Client: Which surface does my nanobody cover on this type II toxin-antitoxin RelE/ParE family toxin?

Target: MSAVDHYAATAGPRVAAGFVDALEAALRHIGQHPRSGSPRFGQELDLPGLRCWGLKRYPYLAFYIEREDHIDLWRVLHSKQDIPAWLQGLAD

Starting binder: EVQLVESGGGVVQPGGSLRLSCAASGFTVSNQLLYWYRQAAGIERELIASILDGGLTIYADSVKGRFTISRDNSENTMYLQMNSLRAEDTGLYYCVKLMRYIPLNSDNLYVWGQGTLVTVSS

Predicted complex (target, then binder):
């Protein structure tokens, strides 16, 4: 089941507006504290440098890599998605 | 260079429909986080629709059931289908892309189009 079907079926419109606010807050946190995200998925999947940070009040994770002068945002995934499959598709 | 160009706005009667287009260049629309915002005169911009990784869509209460966001990878274009339009839908409509390259200590998270005007009047 794709995250589209699940989220669209269960989320209210107020939840939708709050999601984008939560994502913005997460991205600003990551920009200020790039080493605060969990390296667990990157370590388990051998994707060096990959970290994730959870969105407040939403079951979503922002996956990113810190670069020299910026954050490289890879994916924003629902925690119930097949995260390893989605992340490894970006490995080439 | 990343660009977003909206089109399809116009004048329509209440209850009518419009389809807005957002032509993308400098990136492919697939697997991008893309949004539609609107702004009525004297009011802050309102997020009305989002399309996320994997095609997940999210709508504001004000438009749910009436508007549909979609993307067409072959045309590299995002769309907003607006049905059952109301006077309060009048405003300038922007397509917006979340940046994948986020400079450290930057407040600039988005690339914005210039907007297309929608007027709903009898």
């Amino acid at each position: 089941m794709s995250a589209v079907d699940h989220y669209a079926a269960t989320a209210g419109p107020r939840v939708a507006a709050g999601f984008v606010d939560a994502l913005e807050a997460a991205l600003r946190h990551i920009g200020q504290h790039p080493r605060s995200g969990s390296p667990r998925f990157g370590q388990e999947l051998d994707l060096p440098g990959l970290r994730c940070w959870g969105l407040k009040r939403y079951p979503y994770l922002a996956f990113y890599i810190e670069r020299e002068d910026h954050i490289d945002l890879w994916r924003v995934l629902h925690s119930k998605q097949d995260i390893p499959a989605w992340l490894q598709g970006l490995a080439d | 260079e990343v660009q977003l160009v909206e089109s399809g706005g116009g004048v329509v009667q209440p209850g009518g429909s419009l389809r807005l287009s957002c032509a993308a260049s400098g990136f492919t629309v697939s697997n991008q986080l893309l949004y539609w915002y609107r702004q009525a005169a004297g009011i802050e911009r309102e997020l009305i629709a989002s399309i996320l990784d994997g095609g997940l869509t999210i709508y504001a209460d004000s438009v749910k059931g009436r508007f549909t966001i979609s993307r067409d990878n072959s045309e590299n274009t995002m769309y907003l289908q607006m049905n059952s339009l109301r006077a309060e839908d009048t405003g300038l409509y922007y397509c917006v892309k979340l940046m994948r390259y986020i400079p450290l200590n930057s407040d600039n998270l988005y690339v914005w189009g210039q907007g297309t005007l929608v007027t709903v009047s009898s």

Consultant: It covers a helical face including target F19, V20, E24 and L27, and a strand region including H70, I71, L73, R75 and V76. Numbering runs sequentially along each chain. All structures and outcomes here are computed, not measured.

Client: Evaluate L104E in the binder's CDR3: better, worse or equivalent?

Consultant: Worse, by prediction. Leucine rests against target D69, H70 and I71 and shares a backbone hydrogen bond with D69. The candidate has no reliable pose, perhaps because glutamate puts negative charge beside that aspartate. The starting design remains the baseline.

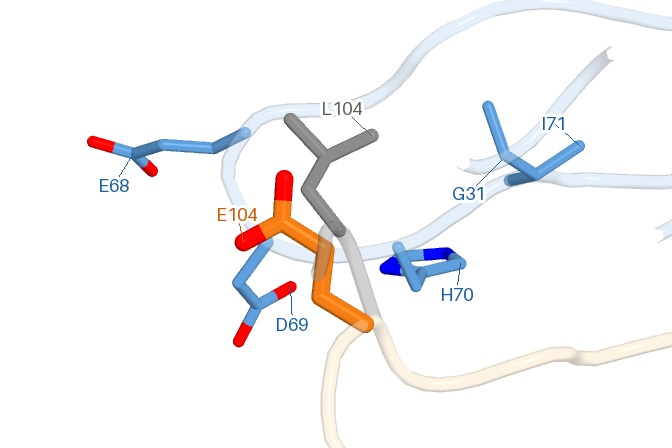
L104E near target D69, H70 and I71, with the old side chain gray, the new one orange and target residues blue. In every panel, a dashed line is a polar contact in that particular model; a bond that most other predictions lack is treated as absent in the text.

Client: Suppose L33D in CDR1 and D53E in CDR2 are introduced together. What happens to binding?

Consultant: It probably weakens greatly. Binder L33 contacts target V76, while binder D53 forms a salt bridge with target R75 and hydrogen-bonds to V76's backbone. The candidate cannot be placed confidently. Burying a charge or lengthening a well-fitted side chain could be responsible.

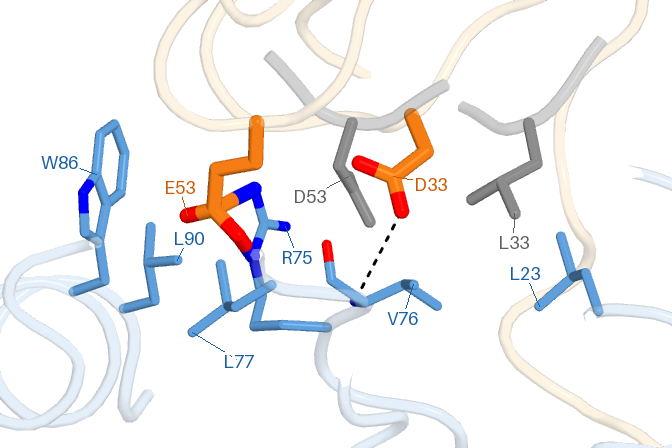
L33D and D53E near target R75 and V76.

Client: Might I102A, in CDR3, bind more poorly?

Consultant: Yes, far poorer binding is expected. Isoleucine leans on target L27 while its backbone pairs with target I71. With alanine, no dependable pose emerges, suggesting that the backbone pairing needs hydrophobic support.

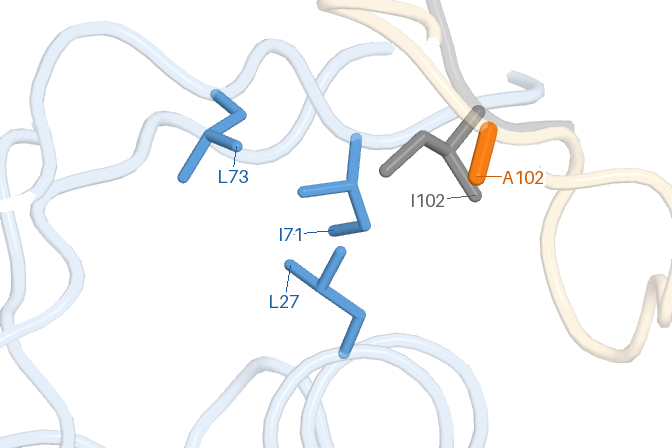
I102A beside target L27, I71 and L73.

Client: Is L104N better, worse or equivalent?

Consultant: Much worse, in the prediction. Asparagine is close to leucine in size but polar, so it may substitute poorly against target D69, H70 and I71. Its own contacts are too uncertain to describe.

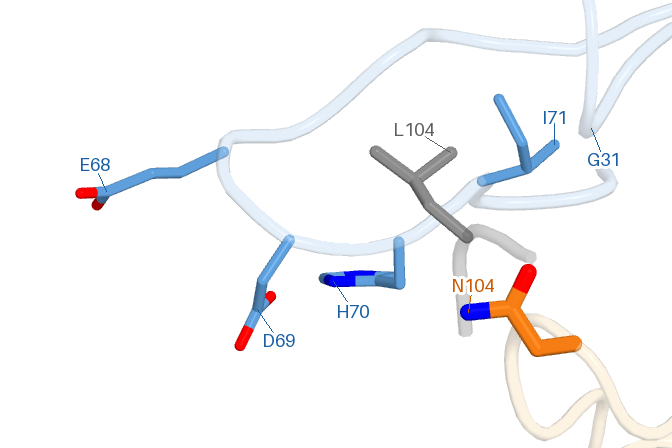
L104N laid onto the earlier design's pose, near target D69, H70 and I71.

Client: Suppose CDR3 takes L109I and Y110F. What follows?

Consultant: Binding probably weakens. Binder L109 lies against target E24 and R28, and binder Y110 both touches and hydrogen-bonds to E24. Phenylalanine lacks the hydroxyl and isoleucine branches differently, but the candidate's placement is uncertain and neither replacement can be singled out.

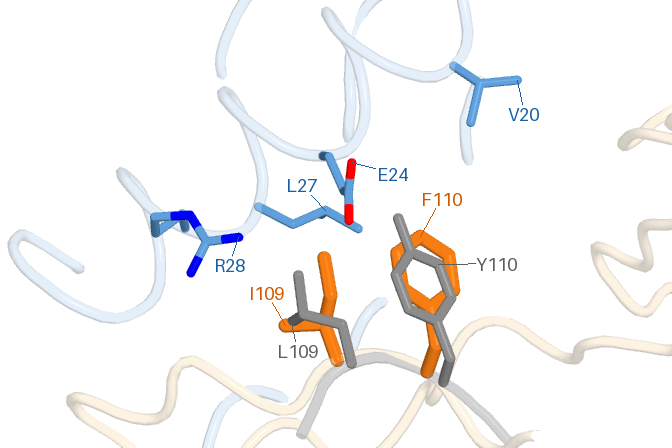
L109I and Y110F near target E24 and R28.

Client: Might L104Y be expected to bind more poorly?

Consultant: No, it is predicted to bind better and becomes the baseline. Tyrosine keeps leucine's packing against target D69, H70 and I71, reaches G31, and hydrogen-bonds to the backbones of R67 and H70. Its broad ring and polar tip apparently outweigh two losses: the backbone bond to target D69, and binder D107's salt bridge with target R28.

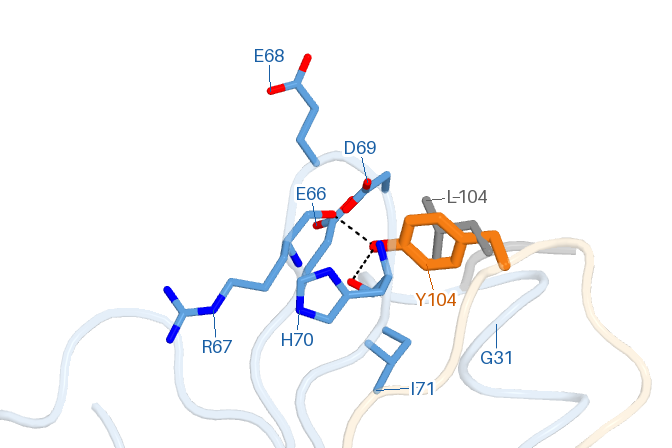
L104Y among target G31, R67, D69, H70 and I71.

Client: Evaluate Y101P with Y104R, both in CDR3, against that baseline.

Consultant: Far worse binding is predicted, with no trustworthy pose. Both tyrosines contact target H70, and this candidate removes both rings. Proline might also distort the stretch of backbone that pairs with the target, though the two effects cannot be separated.

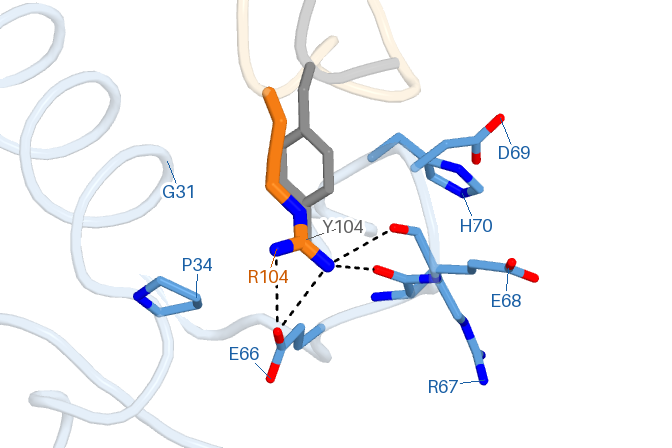
Y104R near target G31, R67, D69 and H70.

Client: Suppose L56V goes into CDR2. What happens?

Consultant: Probably little change at all. In the baseline, leucine touches target Q81, whereas valine only grazes target Y60. This contact seems to contribute little, and leucine stays.

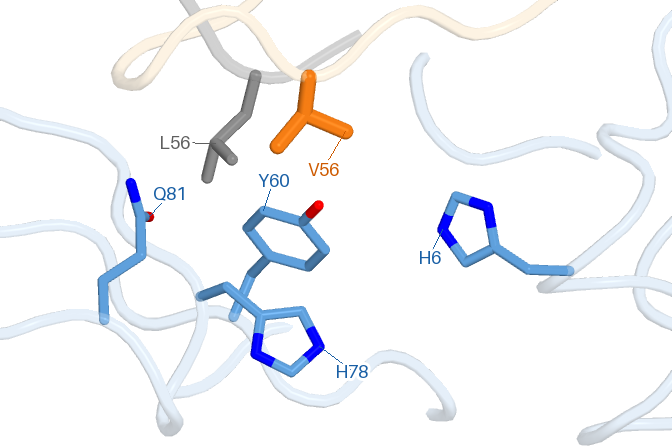
L56V near target Y60 and Q81.

Client: Might Y104Q bind more poorly?

Consultant: Yes, poorer binding is expected. Glutamine merely brushes target G31 and D69, losing tyrosine's packing and its bonds to the R67 and H70 backbones. A polar tip without the ring appears insufficient.

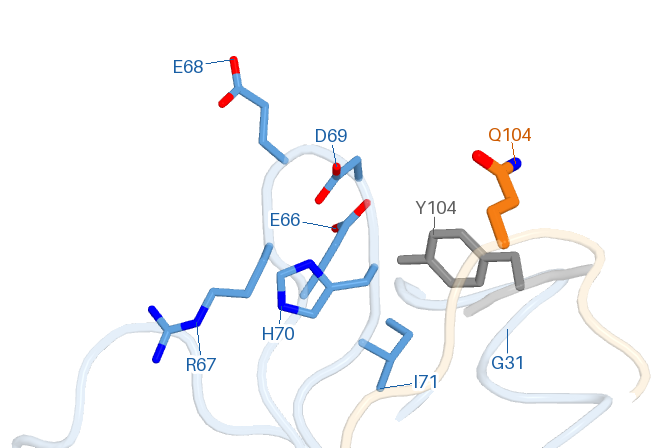
Y104Q near target G31, R67, D69 and H70.

Client: How does G54S in CDR2, combined with Y104N, compare?

Consultant: Much worse, as modelled. Binder G54 only skims target Q81 and W86, while binder Y104 is extensively engaged. The candidate has no reliable pose. Asparagine is the likelier culprit, given L104N, but serine's effect is not isolated.

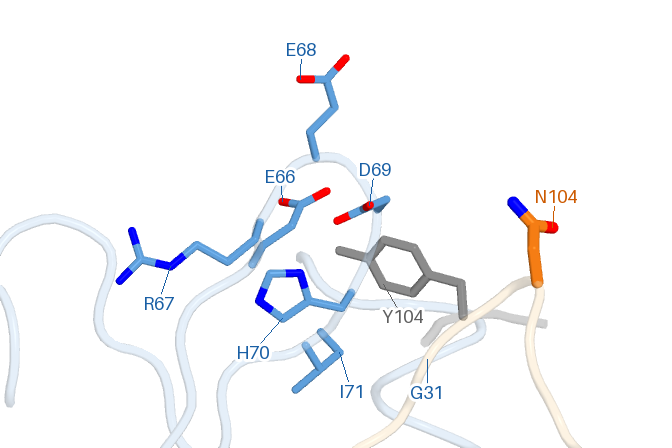
Y104N laid onto the earlier design's pose, near target G31, D69 and H70.

Client: Suppose G54D is introduced alone. What happens to binding?

Consultant: It likely improves, so G54D joins L104Y in the baseline. Where glycine hardly reaches the target, aspartate hydrogen-bonds to target Y60 and Q81 and rests against W86. A short carboxylate seems well placed to accept bonds from those polar side chains.

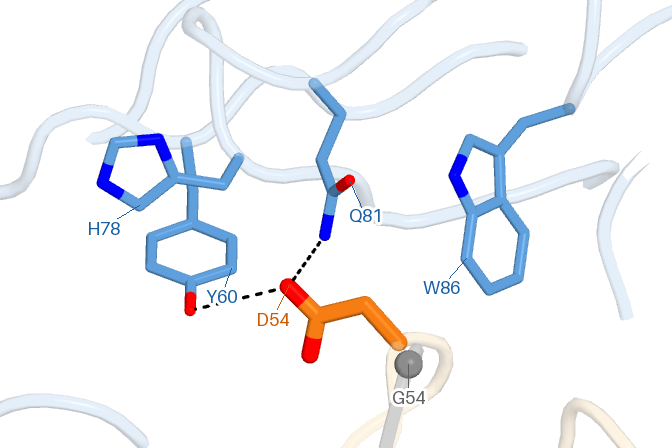
G54D near target Y60, Q81 and W86, with the old binder laid onto the new pose.

Client: Might I102F bind less well?

Consultant: Yes, weaker binding is predicted. Phenylalanine keeps the contact with target L27 and the backbone bond to I71, and even adds packing against I71. The contacts therefore don't explain the decline, although a rigid ring may fit less comfortably than isoleucine.

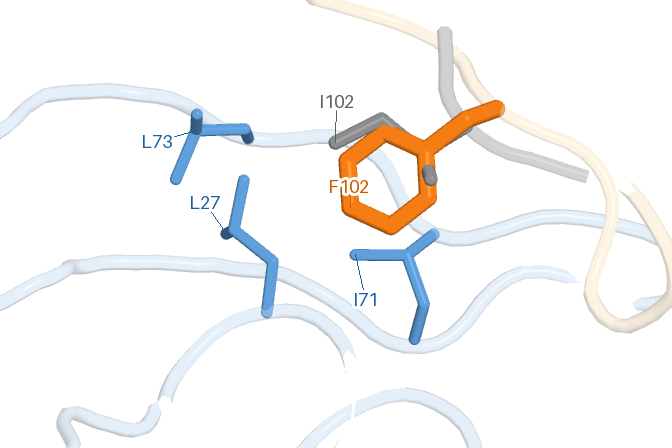
I102F beside target L27, I71 and L73.

Client: Evaluate N31S in CDR1: better, worse or equivalent?

Consultant: About equivalent, by prediction. Asparagine lies against target R75, whereas serine engages it through a backbone hydrogen bond, and binder D53 loses its salt bridge to that arginine. Gain and loss may cancel. The baseline keeps asparagine.

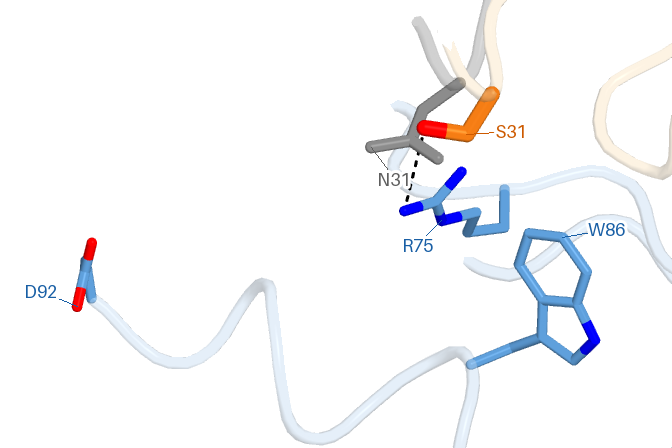
N31S near target R75 and W86.

Client: Suppose the replacement is Y104I. What then?

Consultant: Binding probably weakens. Isoleucine restores the backbone bond to target D69 and still contacts D69 and H70, but gives up G31, I71 and tyrosine's hydrogen bonds. Hydrophobic character alone seems unable to match tyrosine, which stays.

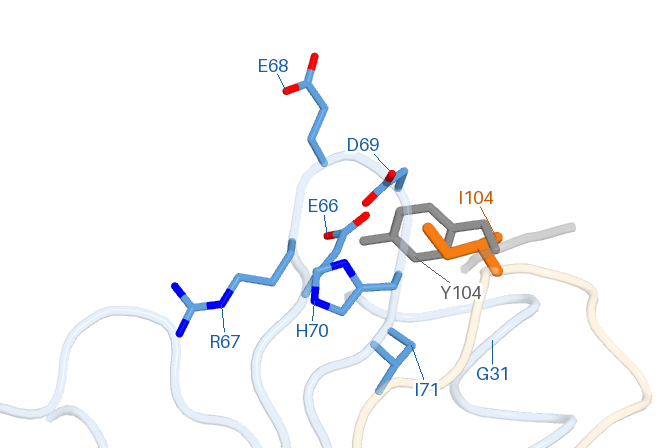
Y104I near target G31, D69, H70 and I71.

Client: Might M99R with R100T, in CDR3, bind more poorly?

Consultant: No, better binding is expected, and both enter the baseline. Binder position 99 has only a glancing contact with target L73, before and after. Position 100 keeps its backbone bond to L73, and threonine adds packing there. Its branched side chain suits an extended strand, which may help, but the gain belongs to the pair.

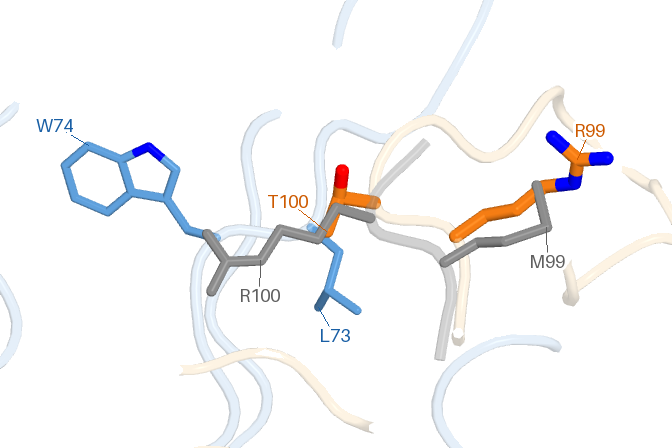
M99R and R100T beside target L73 and W74.

Client: Evaluate L98W, also in CDR3.

Consultant: A far worse binder is predicted, so leucine stays. It nestles among target L23, L27 and L73. Tryptophan keeps the first two but trades L73 for the charged E24, while binder I102 gains contact with target I71. The large ring is plausibly too bulky for this leucine cluster.

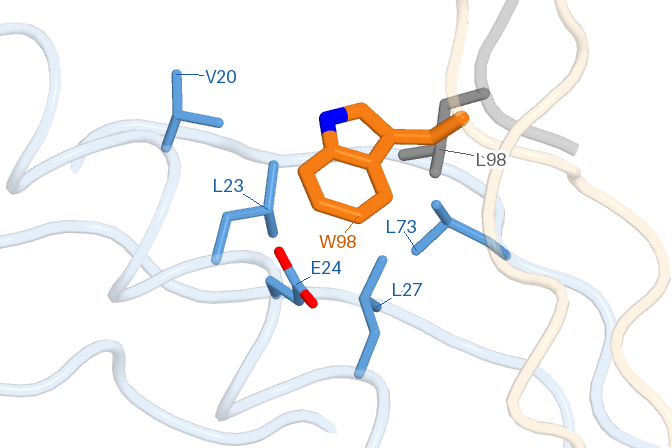
L98W among target L23, E24, L27 and L73.

Client: Which candidate ranks highest overall?

Consultant: The one carrying G54D, M99R, R100T and L104Y. It is predicted to bind far better than the starting design, and its interface is modelled with confidence.

Its sequence: EVQLVESGGGVVQPGGSLRLSCAASGFTVSNQLLYWYRQAAGIERELIASILDDGLTIYADSVKGRFTISRDNSENTMYLQMNSLRAEDTGLYYCVKLRTYIPYNSDNLYVWGQGTLVTVSS

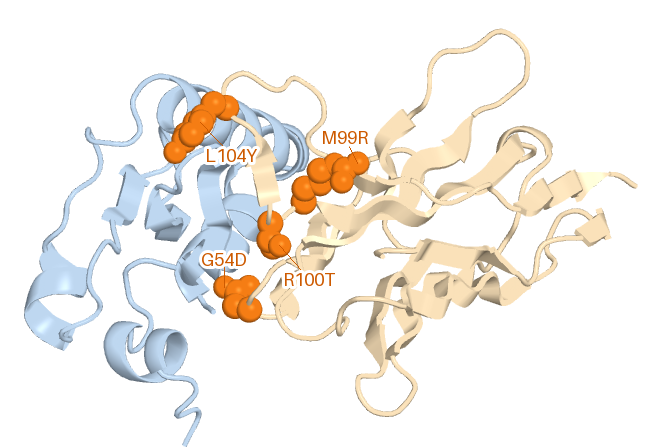
The whole final complex, with the target pale blue, the binder pale orange and side chains that differ from the start as orange spheres.

Client: What does this target want from a binder?

Consultant: The predictions favor a CDR3 whose backbone pairs with target L73 and I71 through binder positions 100 and 102, supported by medium-sized aliphatic side chains, L98 and I102, against target L27. They prefer tyrosine at binder 104, offering both packing and hydrogen bonds, and R99 with T100 as a pair.

In CDR2, they favor short acids: binder D53 facing target R75, and binder D54 facing target Y60. Binder L33, Y35, L47, L52 and I58 cover hydrophobic surface in the model, and binder L109 and Y110 meet target E24, though none of these is varied alone. Binder positions 31 and 56 tolerate the modest replacements tried.

The predictions argue against aromatic bulk at binder 98 or 102, alanine at 102, and giving up the ring at 104. They also disfavor the combinations L33D with D53E, L109I with Y110F, and Y101P with Y104R.